# Mutating a helical minibinder against a Lactobacillus helix-turn-helix regulator

The starting design was an 80-residue, three-helix minibinder modelled against a Lactobacillus helix-turn-helix transcriptional regulator, possibly just one domain of it.

Target: MDRTNLKNYLKDNYENDQDFAKDFVQCSLNVNTGIAIINLRKKMGLTREEFARYVNMPQATILQIEQGDVDVTTDLLVKLATASKQHIEINFSPIFDE

Starting design: MDEDFLMRRIAIEALIRMLERRGLSKLFAEIKELKERAAEYFIEFIEEDEDDELYDELYEDLSKLIKEIEEEAKAKKKKK

Co-folded model of the target and the binder:
Amino acid sequence: MDRTNLKNYLKDNYENDQDFAKDFVQCSLNVNTGIAIINLRKKMGLTREEFARYVNMPQATILQIEQGDVDVTTDLLVKLATASKQHIEINFSPIFDE
Amino acid sequence: MDEDFLMRRIAIEALIRMLERRGLSKLFAEIKELKERAAEYFIEFIEEDEDDELYDELYEDLSKLIKEIEEEAKAKKKKK
């Protein structure tokens, strides 16, 4: 299946359905936060269990974050960053132009 | 990371919410199964830095579901 067709479908829904657009952005945040956590624990040389202990959170919660199953809030980001001694960088970019 | 890989993962989650909101219950079960498989492969893919070839197979299923969603939308015959 053509990857360009999926992108056009998502763009059409994003532009024409405000609820979808809001959900797409929220899901983007959730998934990207999960990626960031996976990459952070890899860089630290920690398993998921060890990372969870390091940030004082249940391992099951870390797994849910990594899977994109948690609606990410600013409180969650701040908690993760402070416990892991990280800065947070936020960049906004066009969702479909790149 | 491949931008298309990331977009497909996000799409699965957003489409689940769309189907739930629109009350498309029969398609909802199918995309939830796809989400479970995609989530499992997603973590392994990021951890291992592997090629996304297996993920392409999941996107054939996603593409079929999208066609079914589009067919249901066309059956409504409303342009608002």

Binder helix 1 lay across the target's Leu10, Phe20, Phe24, Cys27 and Val31, with arginines near its end reaching target aspartates. Helix 2 covered the target's Ile35 and Ile38 and paired with nearby charges, while helix 3 rested against the target's N-terminal region.

All structures and outcomes here come from computation, and no affinity was measured. Each variant was compared with the parent sequence, meaning the best design up to that point. Mutations always refer to the binder.

## Arg22Lys + Asp49Glu

Arg22, on helix 1, formed a salt bridge with the target's Asp17, and Asp49, in a loop, formed one with the target's Lys42. What this pair did to predicted binding was weaken it, so the parent stayed.

Neither replacement held a steady contact. Both charges were conserved, which suggests that these bridges also depended on side-chain length and shape.

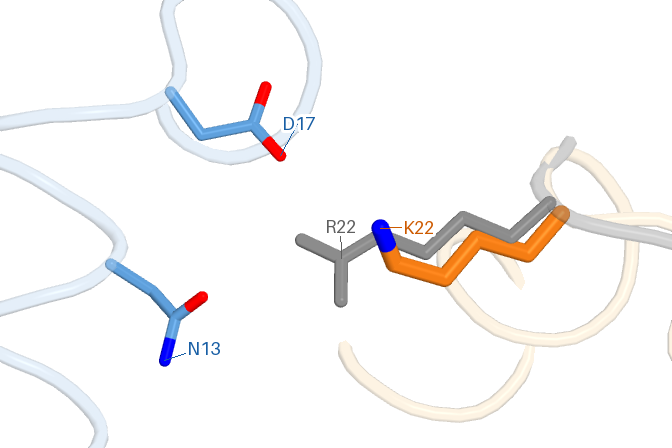
Arg22Lys near the target's Asn13 and Asp17, with the old side chain in gray, the new one in orange and target residues in blue. Throughout, dashed lines are the polar contacts of just the one model drawn; the description keeps to bonds found in a majority of the models.

## Arg17Tyr + Arg21Lys

On helix 1, Arg17 lay against the target's Asp23 and Cys27 and bridged to its Asp71. Arg21 touched the target's Asp19 and bridged to its Asp23. Checked in silico, the variant looked like a major downgrade and was dropped.

No reliable bound pose emerged. Removing a positive charge and shortening another side chain may have left this acidic patch poorly matched.

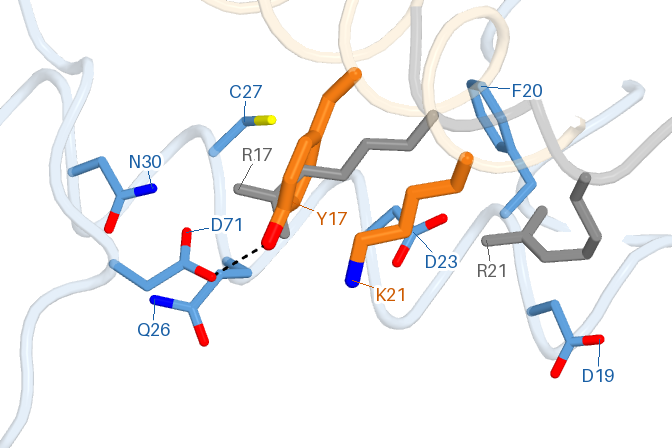
Arg17Tyr + Arg21Lys with the target's Asp19, Asp23, Cys27 and Asp71.

## Phe42Tyr + Ser63Thr

Phe42, on helix 2, sat on the target's Val31 and Ile35, while Ser63, on helix 3, touched the target's Met1. With these mutations introduced, predicted affinity fell, and the parent was retained.

Tyr42 kept only the Ile35 contact, and Thr63 had no steady partner. A hydroxyl may be awkward on that hydrophobic surface, although either mutation could have been responsible.

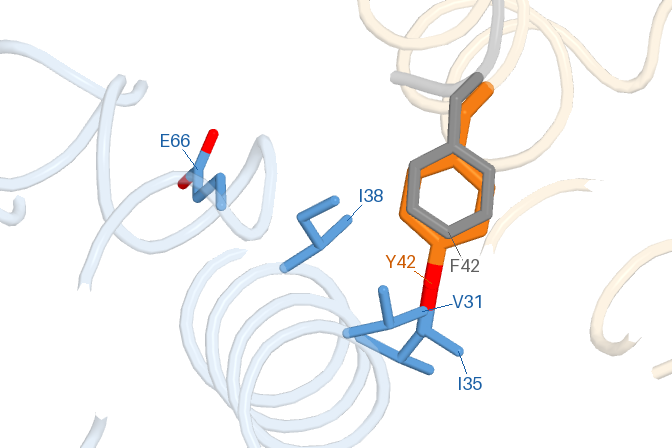
Phe42Tyr beside the target's Val31, Ile35, Ile38 and Glu66.

## Asp4Glu + Leu62Lys

Asp4, on helix 1, made a salt bridge with the target's Arg3, and Leu62, on helix 3, packed against the target's Leu6. The computed effect on binding was strongly unfavorable, so neither mutation was kept.

Glu4 still touched Arg3 but without the bridge, and Lys62 lost hold of Leu6. Putting a charge where two leucines had met was plausibly costly.

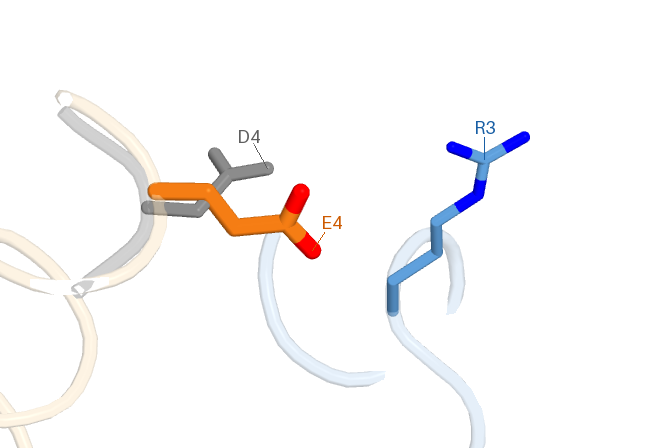
Asp4Glu next to the target's Arg3.

## Arg8Phe + Arg9Tyr + Ala11Ser

All three positions are on helix 1. Arg8 touched the target's Leu6 and sat near its like-charged Arg3. Arg9 contacted the target's Val31 and hydrogen-bonded to the backbone of its Gln67, while Ala11 met the target's Leu10. The triple mutation was predicted to strengthen binding, and it became the parent sequence.

Phe8 only grazed Leu6 but removed the like-charge pairing. Tyr9 preserved the arginine's contacts and added packing against Gln67, and Ser11 stayed on Leu10. Less repulsion and better packing probably helped, though the contributions were not separated.

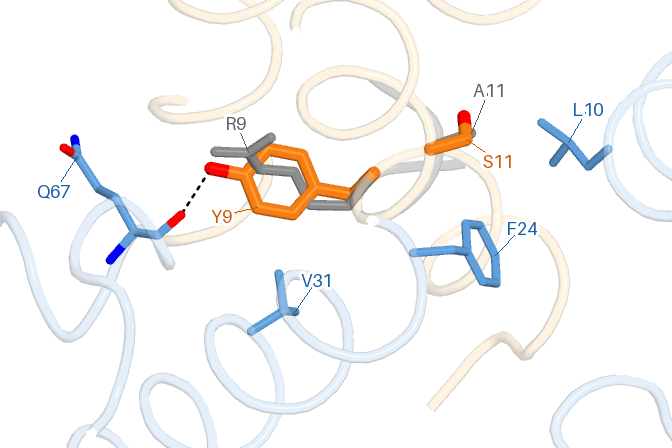
Arg9Tyr + Ala11Ser with the target's Leu10, Phe24, Val31 and Gln67.

## Ser11Ala + Ile46Val

Ser11 touched the target's Leu10. Ile46, on helix 2, covered the target's Ile35 and Ile38, and its backbone hydrogen-bonded to the target's Lys42. In silico, this looked like a wash, and the parent stood.

Ala11 and Val46 maintained the packing, although the backbone bond disappeared. Unless the effects cancelled, either small residue suited position 11, hinting that the preceding gain came from positions 8 and 9.

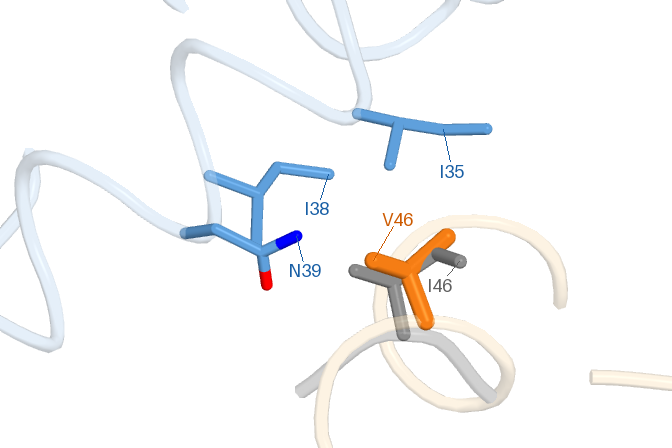
Ile46Val against the target's Ile35, Ile38 and Asn39.

## Met7Lys + Tyr59Trp

Met7, on helix 1, contacted the target's Lys7, Leu10 and Phe96. Tyr59, on helix 3, lay against the target's Met1, Asp2, Arg3 and Leu6, hydrogen-bonding to the Asp2 and Arg3 backbone. With both replaced, modelled affinity declined, and the variant was set aside.

Of the methionine's partners, the new lysine kept only Phe96. Trp59 held Arg3 and Leu6 but lost the hydrogen bonds. Both the added charge near the target's Lys7 and the missing tyrosine hydroxyl could have mattered.

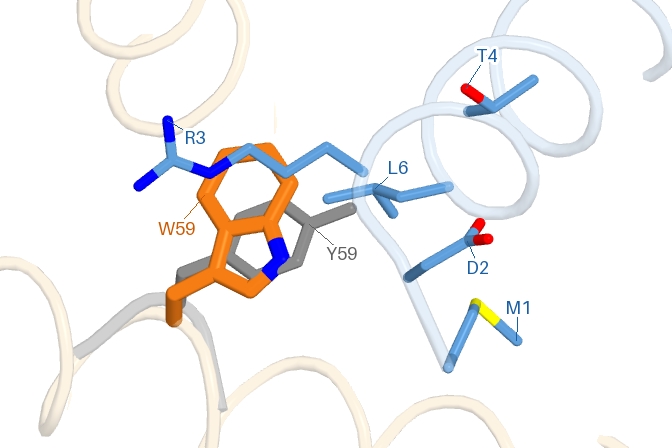
Tyr59Trp beside the target's Met1, Asp2, Arg3 and Leu6.

## Ile10Tyr + Leu15Tyr

On helix 1, Ile10 nestled among the target's Phe24, Cys27, Ser28 and Val31, and Leu15 touched the target's Leu10. The predicted effect was unfavorable for binding, leaving the parent in place.

Tyr10 kept the same neighbors, while Tyr15 added the target's Phe20 and a hydrogen bond to its Asn13. The binder's Arg22 lost its own bond to Asn13. These contacts do not readily explain the decline, though the larger rings may have crowded the interface.

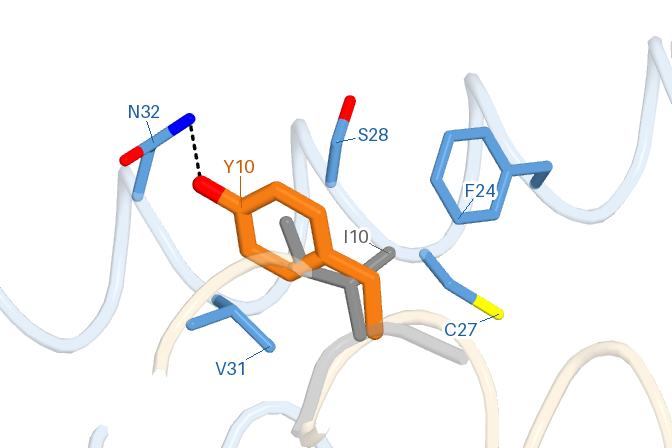
Ile10Tyr among the target's Phe24, Cys27, Ser28 and Val31.

## Phe42Gln + Glu47Gln + Glu60Asp

Phe42 now contacted the target's Val31, Ile35 and Gln67. Glu47, also on helix 2, bridged to the target's Arg41 and Arg48, made a backbone bond to its Lys42 and sat near its Glu66. Glu60, on helix 3, had no steady partner. Together, the mutations weakened predicted binding and were not carried forward.

Gln42 made only glancing contacts, Gln47 simply rested on Lys42, and Asp60 remained unengaged. Losing both aromatic packing and salt bridges likely outweighed any relief from repulsion by Glu66.

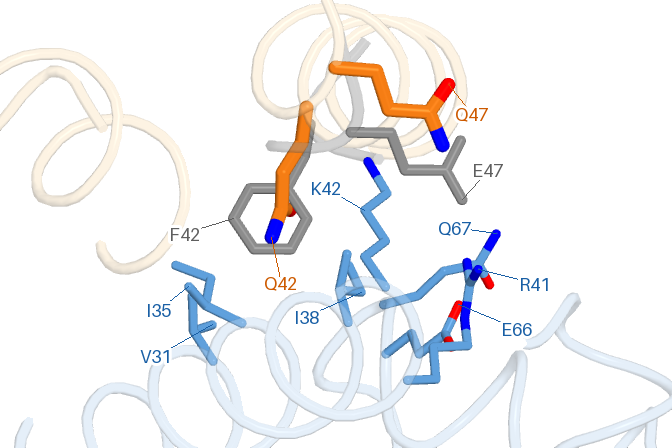
Phe42Gln + Glu47Gln with the target's Val31, Ile35, Arg41, Lys42 and Glu66.

## Tyr9Asp + Leu15Ala

The binder's Tyr9 packed against the target's Val31 and Gln67 and bonded to the Gln67 backbone. Leu15 touched the target's Leu10. In the model, this pair looked like a severe downgrade, and it was discarded.

The binder could not be placed with confidence. Both mutations removed hydrophobic bulk from helix 1, and aspartate was probably a poor neighbor for Val31.

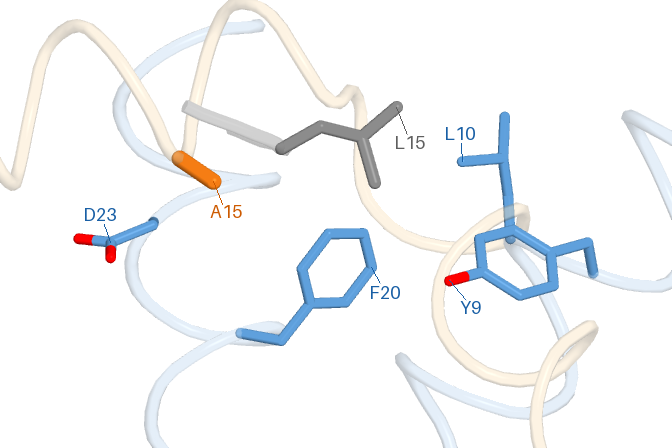
Leu15Ala, laid onto the parent's pose, near the target's Tyr9, Leu10 and Phe20.

## Leu6Ile + Ile46Val

The binder's Leu6, on helix 1, only brushed the target's Val31, Asn32 and Ile35. Ile46 covered the target's Ile35 and Ile38, with its backbone bond to the target's Lys42. With these mutations introduced, predicted affinity rose, making this the new parent sequence.

Ile6 packed against Ile35, while Val46 retained both hydrophobic partners without the backbone bond. Since Ile46Val had been neutral alongside Ser11Ala, a better fit of isoleucine at position 6 is the likelier explanation.

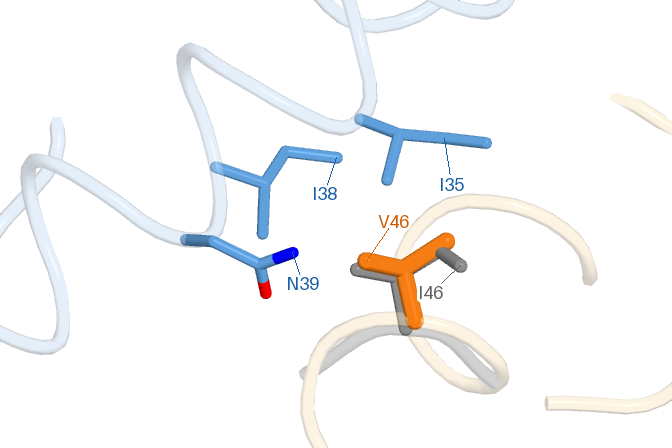
Ile46Val with the target's Ile35, Ile38 and Asn39.

## Leu15Ile + Ser63Asp

Leu15 contacted the target's Leu10, and Ser63 the target's Met1. The computed effect was about neutral for binding, so the parent was unchanged.

Ile15 shifted to the target's Tyr9, and Asp63 only skimmed the target's Asn5. Position 15 apparently could trade one hydrophobic neighbor for another, and the serine's contact seemed dispensable.

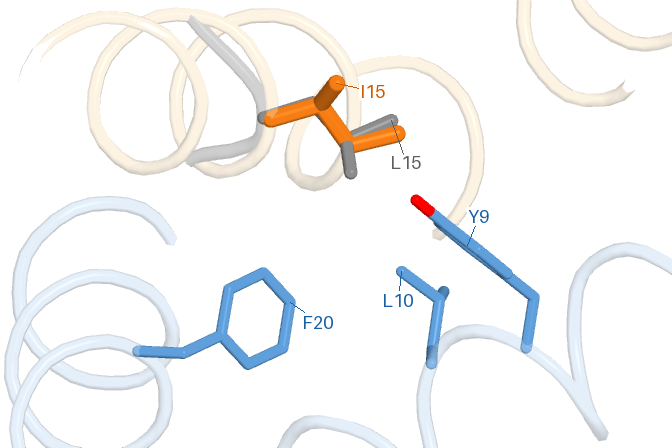
Leu15Ile beside the target's Tyr9, Leu10 and Phe20.

## Ala39Lys + Glu50Lys

Ala39, on helix 2, touched the target's Gln67, while Glu50, in a loop, had no steady partner. The two lysines left predicted binding essentially as it was and were not adopted.

Lys39 kept Gln67 and added a salt bridge to the target's Asp69, whereas Lys50 stayed unengaged. The bridge may have added little because the binder's Lys35 already paired with that aspartate.

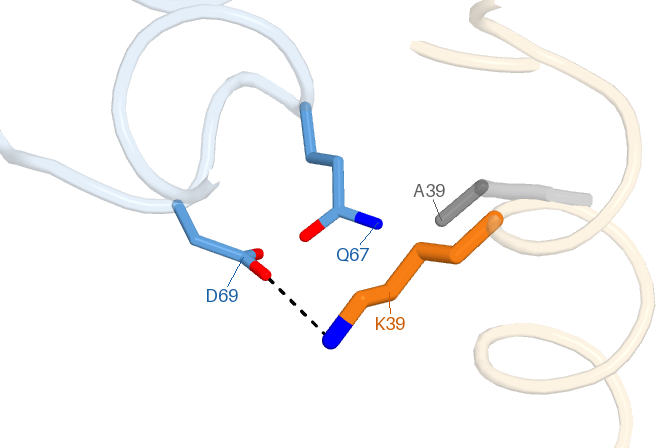
Ala39Lys with the target's Gln67 and Asp69.

## Leu15Phe + Tyr59Asp

Leu15 rested on the target's Leu10, and Tyr59 covered the target's Met1, Arg3 and Leu6. Checked computationally, the variant looked like a large step down and was dropped.

Phe15 reached the target's Tyr9, Leu10 and Phe20, but Asp59 hardly met the tyrosine's former partners. Losing the ring over the target's N-terminus is a plausible cause, although crowding by Phe15 cannot be excluded.

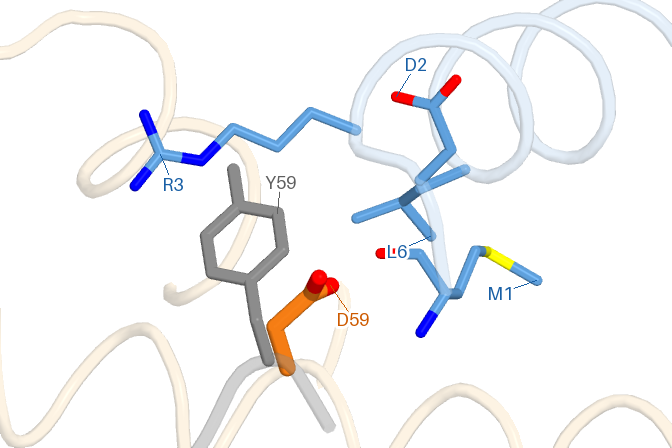
Tyr59Asp near the target's Met1, Arg3 and Leu6.

## Phe5Val + Ala39Lys + Ile66Met

Phe5, on helix 1, had no steady target contact. Ala39 touched the target's Gln67, and Ile66, on helix 3, met the target's Tyr9. With all three changed, modelled affinity held roughly steady, and the parent stayed.

Val5 remained unengaged, Met66 kept the Tyr9 contact, and Lys39 again bridged to the target's Asp69 without evident benefit. These positions seemed tolerant of the swaps.

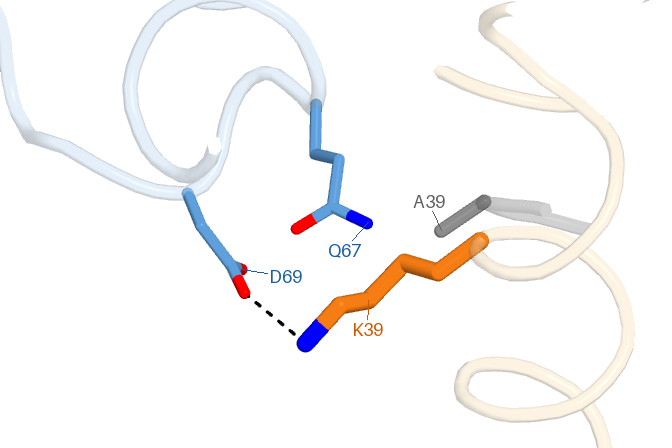
Ala39Lys alongside the target's Gln67 and Asp69.

## Ile6Val + Phe42Glu

Ile6 and Phe42 both packed against the target's Ile35, with Phe42 also covering its Val31. The predicted effect on binding was sharply unfavorable, and neither mutation was kept.

Val6 still reached Ile35, but Glu42 only grazed it and the target's Ile38. The binder's Met7 and Leu15 also lost contacts. A carboxylate probably suited this hydrophobic patch poorly, consistent with the declines in both earlier variants that made position 42 more polar.

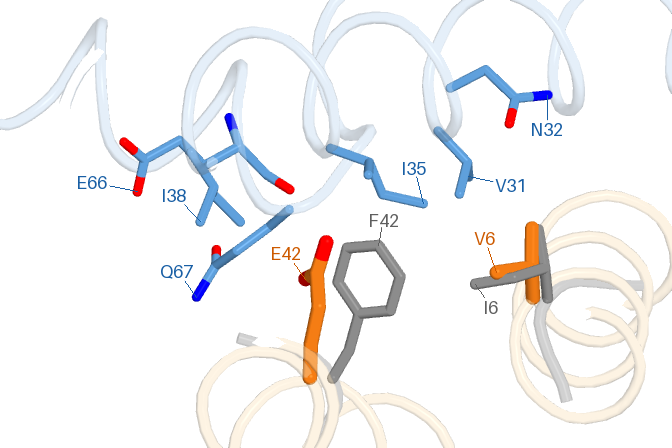
Ile6Val + Phe42Glu with the target's Val31, Ile35, Ile38 and Glu66.

## Leu15Ile + Lys35Ala

Leu15 touched the target's Leu10, and Lys35, on helix 2, formed a salt bridge with the target's Asp69. This pair weakened predicted binding greatly, so the parent was retained.

Ile15 only skimmed the target's Tyr9, Leu10 and Phe20, and Ala35 had no steady contact. Because Leu15Ile had been tolerated alongside Ser63Asp, the lost salt bridge is the stronger suspect.

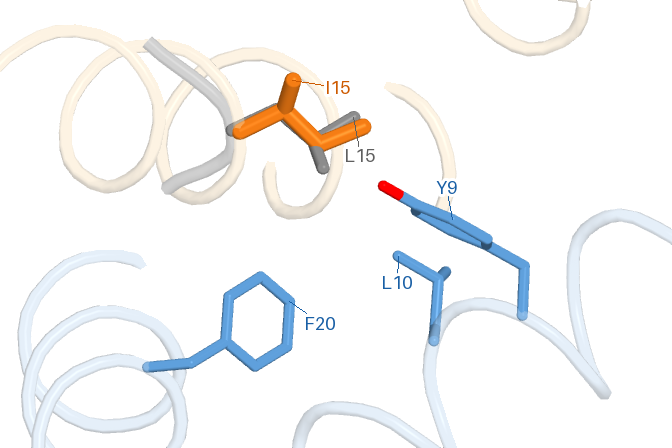
Leu15Ile near the target's Tyr9, Leu10 and Phe20.

## The final design and what the target wants

The best design carried Leu6Ile + Arg8Phe + Arg9Tyr + Ala11Ser + Ile46Val. It had a confidently modelled interface and was predicted to bind far better than the start.

Final design: MDEDFIMFYISIEALIRMLERRGLSKLFAEIKELKERAAEYFIEFVEEDEDDELYDELYEDLSKLIKEIEEEAKAKKKKK

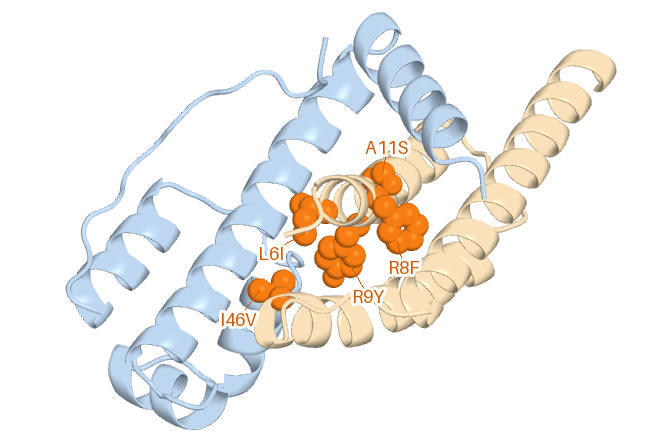
The whole final complex, with the target in pale blue, the binder in pale orange and side chains that differ from the start as orange spheres.

Every variant changed several residues, so individual preferences remain inferences. The predictions favor a hydrophobic face on binder helix 1, with Ile6 against the target's Ile35, Met7 and Leu15 against its Leu10, and Ile10 among its Phe24, Cys27 and Val31. They also favor an uncharged residue such as phenylalanine at binder position 8, tyrosine at 9 and a small side chain at 11.

On the other helices, the models favor Phe42 over the target's Val31 and Ile35, valine or isoleucine at 46, and Tyr59 and Leu62 against the target's Leu6. Around this packing, they favor keeping the binder's Arg17, Arg21, Arg22 and Lys35 opposite target aspartates, and its Asp4, Glu47 and Asp49 near basic target residues.

The predictions argue against charged or polar replacements in the hydrophobic contacts, bulky rings at binder positions 10 and 15, and assuming that a same-charge swap will preserve a salt bridge. An extra contact, such as a second lysine on the target's Asp69, was not enough in itself to improve predicted binding.